Designing a minibinder for an ArsR family regulator

The target is a DNA-binding transcriptional regulator of the ArsR family from Mucilaginibacter, and the sequence used may be just one domain of it.

Target sequence: MSNQSQYRASKSRITKQQESYNQIQDQIAGYIKNLTAESDAGTIWLGLKTEGVDMSISSFNTRLKKLVEAGLVEKRLAGYNKYFYI

The starting design, a helical minibinder of 94 residues: DEKIEKIIDKLKEKAKDFREEIRRRGYEDNEDAYSLFTLLEYLSKQPPDEINKKEVKIIIEAHKEIYKHQRDKKLRNLIKDIIKLLEELLKLLS

Structure prediction before any mutation:
């Protein structure tokens, strides 16, 4: 085993950040999947926040966009410029 | 209760102004601001006696986050006015 704990701590932090990112992505997608009806972004974020999912609203919007791009969440236009997610 | 309804009416008026400003600018470049609008819409639909103090605190937090980095004068002023109304609402929910 190497005495390079500074290098390994840095590498472990990067890995932990990736794992945290993936975990939150899974929590968002799972939360949306379990909704009985489509919901808007703010309402989804508020629900996640109340359940203790730690993220800012701007981070949430970025993450939600990535889920839509990946096809894991569908963004729908309902009415005039109202967007819902399912 | 009557005071809460009055503040909710003021919030609805500000939410309308906020949505119109976002619409004029384009929703796709203003997704954070749009999410704030949807939080106000959610809150305004709650019965006054069912408005959750914890949710109001979270909604204030979100507005303060976006306010901190918002550079557009009109959006900043709208968010500032909304924060003031939300803080007045929070005081009434004791």
């Amino acid at each position: 085993m190497s005495n390079q704990s500074q290098y390994r701590a840095s590498k472990s932090r990067i890995t932990k950040q990736q794992e945290s990112y993936n975990q939150i992505q899974d929590q968002i997608a799972g939360y949306i999947k379990n909704l009985t009806a489509e919901s808007d972004a703010g309402t989804i974020w508020l629900g996640l926040k109340t359940e203790g999912v730690d993220m800012s609203i701007s981070s949430f919007n970025t993450r939600l966009k990535k889920l839509v791009e990946a096809g894991l969440v569908e963004k729908r236009l309902a009415g005039y410029n109202k967007y819902f997610y399912i | 209760d009557e005071k809460i309804e009055k503040i909710i009416d003021k919030l609805k008026e500000k939410a309308k102004d906020f949505r119109e400003e976002i619409r004029r600018r384009g929703y796709e470049d203003n997704e954070d601001a749009y999410s704030l609008f949807t939080l106000l819409e959610y809150l305004s639909k709650q019965p006054p006696d069912e408005i959750n103090k914890k949710e109001v605190k979270i909604i204030i937090e979100a507005h303060k986050e976006i306010y901190k980095h918002q550079r557009d004068k009109k959006l900043r002023n709208l968010i500032k006015d909304i924060i003031k109304l939300l803080e007045e609402l929070l005081k009434l929910l004791s």

The site on the target includes a helical surface around G42, W45, L46, I57, S58 and N61, along with a loop and strand carrying Y80 to Y83. All structures and outcomes here come from computer prediction, not measurement, and real binding may differ. Each round makes one or more swaps in the binder and compares the result with the reference, the leading design at that point.

Binder T38, in helix 2, rests against target D40 and hydrogen-bonds to the backbone of target G42. Is T38G favourable or unfavourable for binding?

Prediction: Favourable. Glycine only grazes target D40 and T43, but binder Y34 now lies against target N81, and binder S35 against target A41. Binder E41 also no longer sits close to the like charge of target D40. Removing the side chain probably lets the helix settle more comfortably, outweighing the lost hydrogen bond. The T38G design becomes the reference.

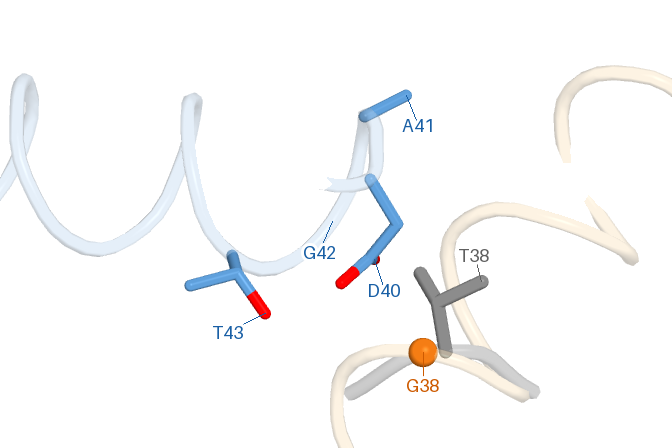
T38G is shown near target D40, A41, G42 and T43, with the old side chain gray, the new one orange and target residues blue. Each close-up shows one of several predicted models, with close polar atoms joined by dashes; the discussion ignores those that don't recur across predictions.

Binder Y27, in a loop, brushes target N81, while binder S35, in helix 2, touches target A41 and I57 and hydrogen-bonds to N61. Is binding worse or better with Y27Q/S35R?

Prediction: Worse. Q27 has no lasting contact, while R35 keeps the serine's partners. Binder E28 gains hydrogen bonds to target Y80 and N81, but binder E31 loses its salt bridge to target K75, and binder D32 lets go of target S58. The long arginine may displace its neighbours, though the two swaps cannot be judged separately.

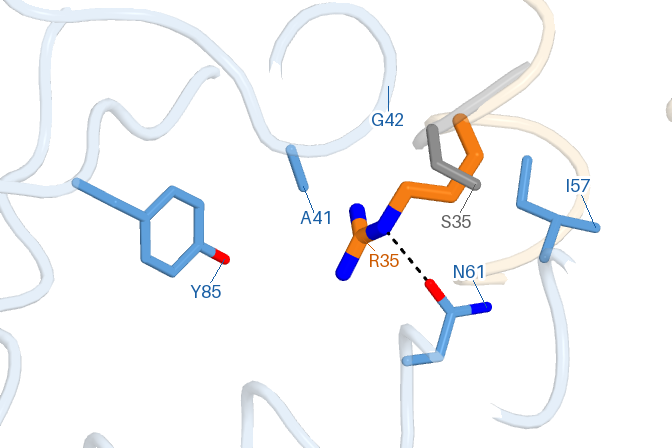
S35R is shown with target A41, I57 and N61.

Binder L39, in helix 2, nestles against target G42, W45 and L46. What is the verdict on L39E: tighter, looser or the same binding?

Prediction: Much looser. Glutamate still reaches target G42 and W45 but loses L46, which binder I59 now touches. Burying a charge in this greasy patch, with no opposite charge to pair with, is the likely cost.

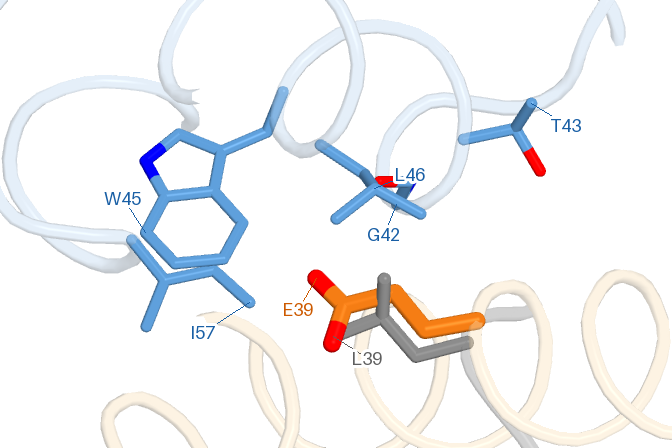
L39E is shown with target G42, W45 and L46.

Binder R19, in helix 1, only skims target Y80 and K82, and binder S35 sits by target A41, I57 and N61. Compared with the reference, does R19H/S35H improve binding?

Prediction: No, binding declines. H19 makes no consistent contact, and H35 keeps the hydrogen bond to target N61 but leaves I57. Binder D32 parts from target S58, and binder Y34 stops leaning on target N81. As with arginine, bulk at position 35 is a plausible cause, although R19H may contribute.

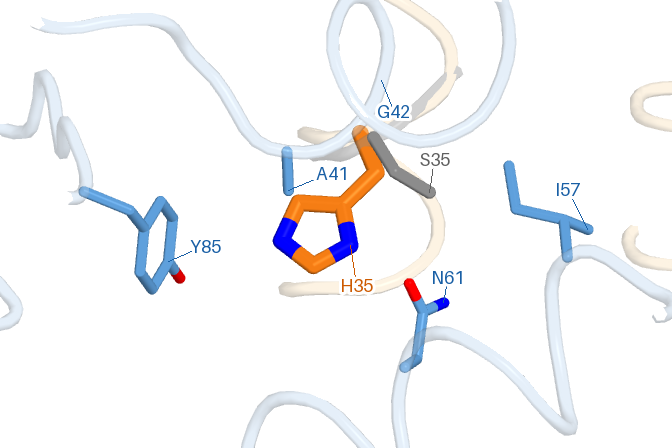
S35H is shown with target A41, I57 and N61.

Binder A62, in helix 3, lies against target W45 and I57. Does binding get worse or better with A62V?

Prediction: Worse, most likely. Valine touches the same residues, and binder Y42 and I59 pick up contacts with target T43 and L46. However, the salt bridge from binder E31 to target K75 goes, as does the hydrogen bond from binder E65 to target S56. Alanine seems to fill this space already, so a branched side chain may nudge the binder out of position.

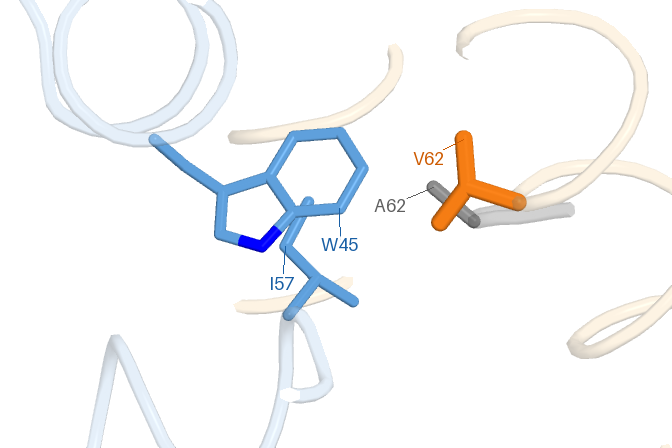
A62V is shown with target W45 and I57.

Binder E65, in helix 3, hydrogen-bonds to target S56 and S58 and to the backbone of I57 and S58. Is E65K favourable or unfavourable?

Prediction: Unfavourable. Lysine merely brushes target S56, and binder A62 loses touch with target I57. Backbone NH groups exposed at the start of a helix welcome a hydrogen-bond acceptor such as glutamate. Lysine can only donate, which probably explains the decline.

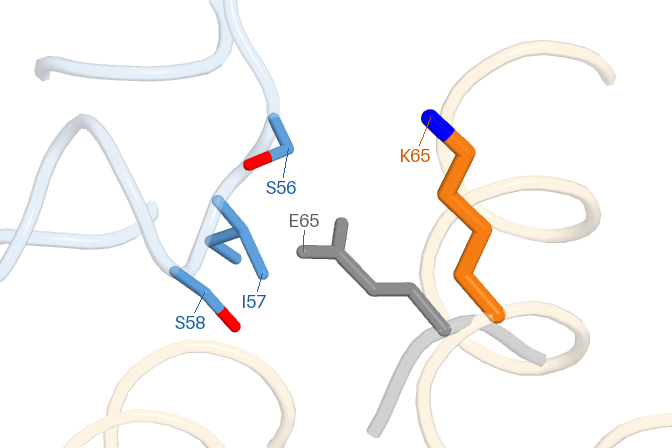
E65K is shown with target S56, I57 and S58.

Binder L39 covers target G42, W45 and L46, and binder E65 bonds to the target's S56 to S58 stretch. Is binding worse or better with L39F/E65D?

Prediction: Much worse. F39 keeps target G42 and W45 but trades L46 for I57, and D65 makes only glancing contact. The ring may be the wrong shape for its patch, and aspartate may be too short to bond as glutamate does. Either or both could be responsible.

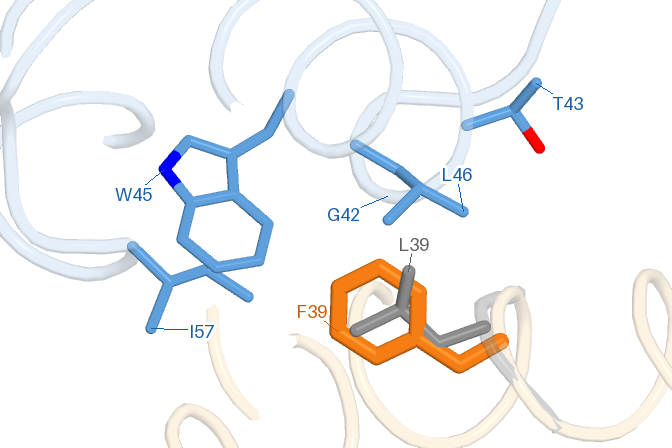
L39F is shown with target G42, W45, L46 and I57.

Binder R19 has only faint contact with target Y80 and K82. Does R19Y give tighter, looser or the same binding?

Prediction: About the same. Tyrosine forms a hydrogen bond to the backbone of target Y80. At this edge of the interface, such a bond may be worth little more than the bonds to water it replaces. The reference keeps R19.

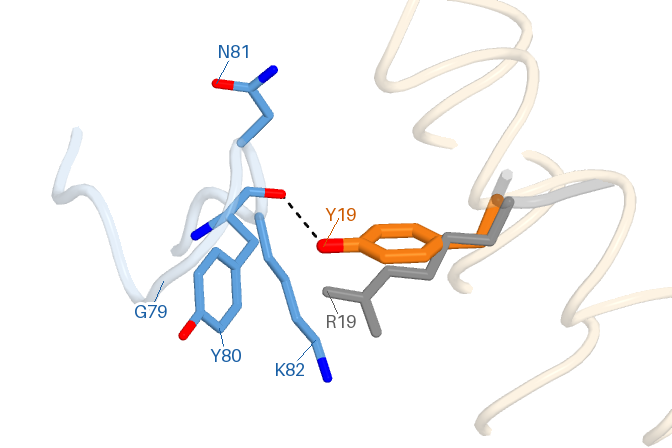
R19Y is shown with target Y80, N81 and K82.

Binder E31, in helix 2, forms a salt bridge with target K75, and binder L39 meets target G42, W45 and L46. Does E31D/L39I improve on the reference?

Prediction: No, binding declines. D31 pairs with target K65 instead, and I39 misses target L46. Binder E65 also loses its bond to the backbone of target S58. Isoleucine is as greasy as leucine but branches nearer the backbone, so shape may be at fault, though the switched salt bridge could matter too.

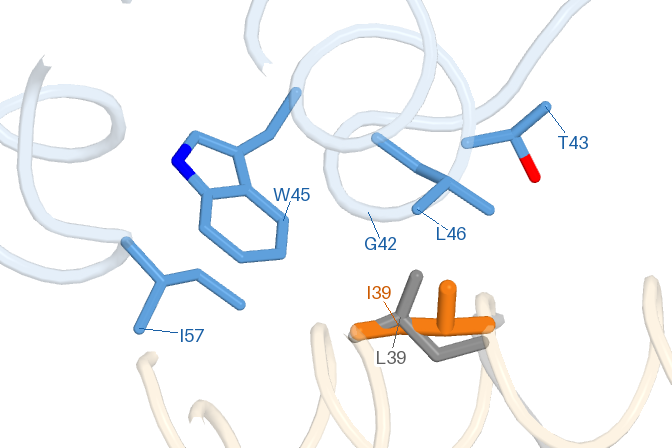
L39I is shown with target G42, W45 and L46.

Binder E31 pairs with target K75, and binder E55, in helix 3, rests on target L46. Does binding get worse or better with E31P/E55R?

Prediction: Worse, most likely. P31 gives up the salt bridge, instead touching target N61 and bonding to it through the backbone. R55 still rests on target L46, while binder K45 ends up near the like charge of target K82. Removing acids and adding a base plausibly suits this lysine-bearing surface poorly, but neither swap is tested alone.

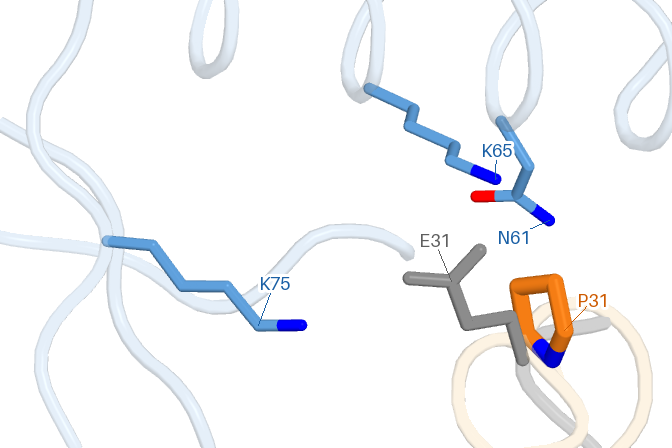
E31P is shown with target N61, K65 and K75.

Binder Y27 lightly touches target N81, and binder E65 hydrogen-bonds along target S56 to S58. Is Y27S/E65Q favourable or unfavourable?

Prediction: Neither; it looks neutral. S27 has no regular partner. Q65 lies against target S56 and, of the glutamate's hydrogen bonds, keeps the one to the backbone of I57. Unless the swaps offset each other, this suggests that reach and an accepting oxygen matter more than charge at position 65. Neither swap is kept.

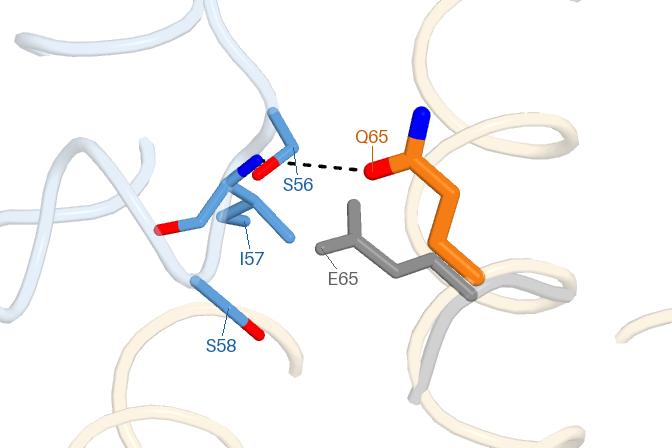
E65Q is shown with target S56, I57 and S58.

Binder L39 still sits against target G42, W45 and L46. Is binding worse or better with L39M?

Prediction: Worse. Methionine reaches the same target residues, so its own contacts do not explain the drop. As in the other rounds that replace L39, binder I59 meets target L46 and binder S35 leaves target A41. That recurring shift suggests that leucine's particular shape sets how the binder sits.

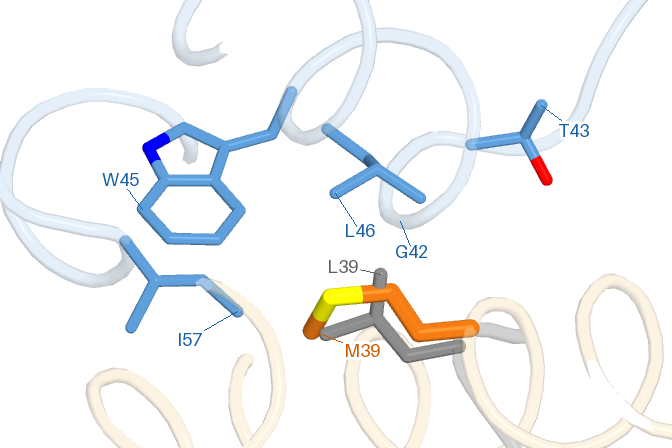
L39M is shown with target G42, W45 and L46.

Binder A15, in helix 1, has no regular contact with the target, while binder D32, in helix 2, lies against target S58 and hydrogen-bonds to S58 and N61. What is the verdict on A15K/D32N: tighter, looser or the same?

Prediction: Tighter. K15 also stays clear of the target. N32 still touches target S58 and bonds to N61, but loses the bond to S58. The contacts do not account for the gain. A neutral amide may be easier to bury than aspartate, or the lysine may act within the binder. Both swaps join T38G in the new reference.

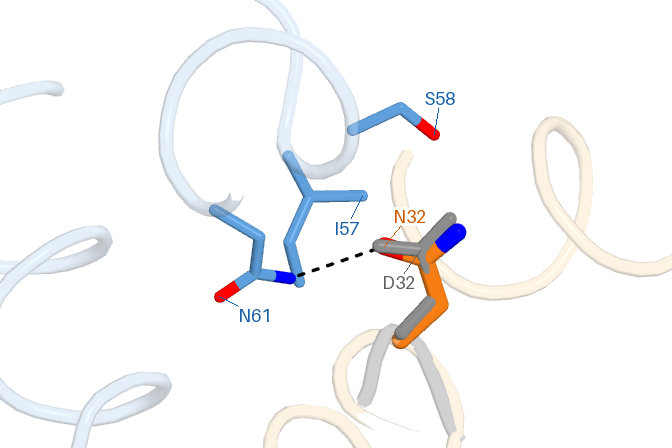
D32N is shown with target I57, S58 and N61.

Binder S35 fits against target A41 and I57 and hydrogen-bonds to N61. Compared with the reference, does S35I improve binding?

Prediction: No, binding declines sharply. Isoleucine spreads across target A41, G42, I57, F60 and N61, but its side chain cannot hydrogen-bond. Binder E65 also loses its bonds to target S56 and S58. The extra bulk probably wedges the surfaces apart, so touching more residues need not mean a better fit.

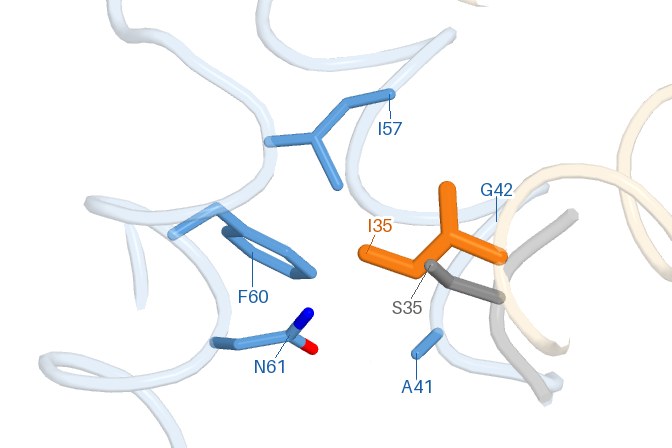
S35I is shown with target A41, G42, I57, F60 and N61.

Binder Y34, in helix 2, lies against target N81 and Y83 and hydrogen-bonds to N81, while binder E55 rests on target L46. Does binding get worse or better with Y34Q/E55S?

Prediction: Much worse, most likely. Q34 bonds to the backbone of target N81 and Y83 and still touches Y83, while S55 falls out of contact. New hydrogen bonds apparently cannot make up for the lost aromatic surface, the lost cover over target L46, or both.

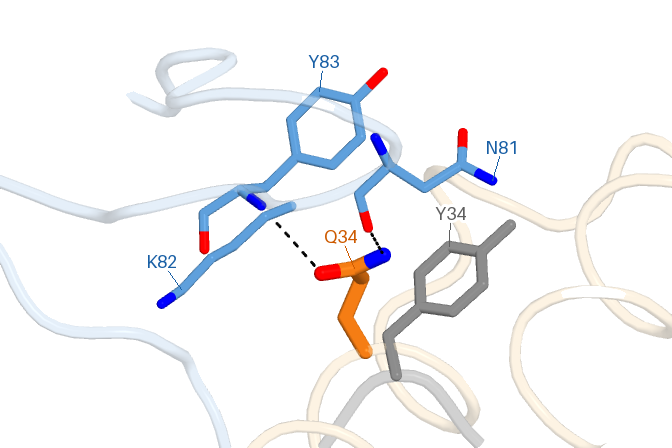
Y34Q is shown with target N81, K82 and Y83.

Binder S35 touches target A41 and I57 and bonds to N61, and binder I58, in helix 3, lies against target W45, L46 and K49. Is S35A/I58H favourable or unfavourable?

Prediction: Neither; it looks neutral. A35 keeps only target I57, while H58 retains all the isoleucine's partners. Binder R23 leaves target Y80, and binder Y34 loses its bond to target N81. Small size may matter more than the hydroxyl at position 35, although the swaps could be cancelling out. Neither is kept.

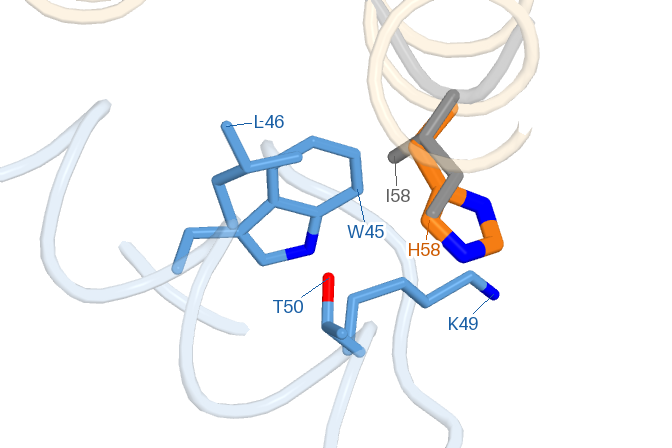
I58H is shown with target W45, L46 and K49.

The best design overall is A15K/D32N/T38G, which is predicted to bind better than the start and has a confidently modelled interface.

Final sequence: DEKIEKIIDKLKEKKKDFREEIRRRGYEDNENAYSLFGLLEYLSKQPPDEINKKEVKIIIEAHKEIYKHQRDKKLRNLIKDIIKLLEELLKLLS

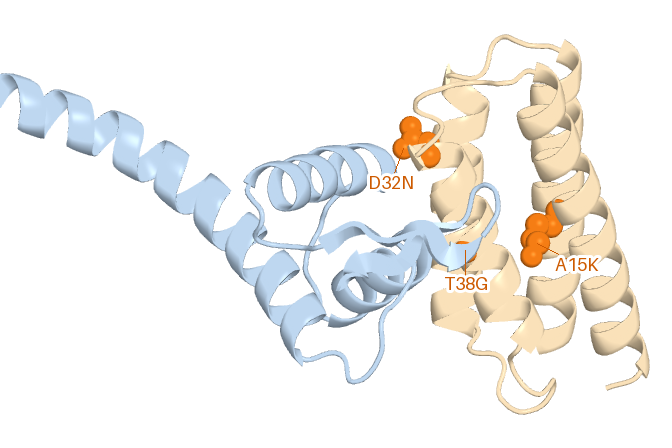
The final complex is shown with the target pale blue, the binder pale orange and the side chains that differ from the start as orange spheres.

What does this target want from a binder? The predictions favour a close fit of helices 2 and 3 against target G42, W45, L46 and I57. On the binder, that means leucine at 39, where even methionine falls short, and small residues around it: glycine at 38, serine or perhaps alanine at 35, and alanine at 62. Position 58 covers target W45, L46 and K49 with isoleucine, and may tolerate histidine.

Around that core, the predictions favour a long hydrogen-bond acceptor at binder position 65, glutamate or possibly glutamine, facing target S56 to S58. With less certainty, since the evidence comes from paired swaps, they favour tyrosine at 34 against target N81 and Y83, glutamate at 31 for target K75, glutamate at 55 over target L46, and N32 by target N61 together with K15. Binder positions 19 and 27 seem to matter little. The swaps predicted to be worth avoiding put bulk at 35 or 62, a charge or a different shape at 39, or lysine at 65.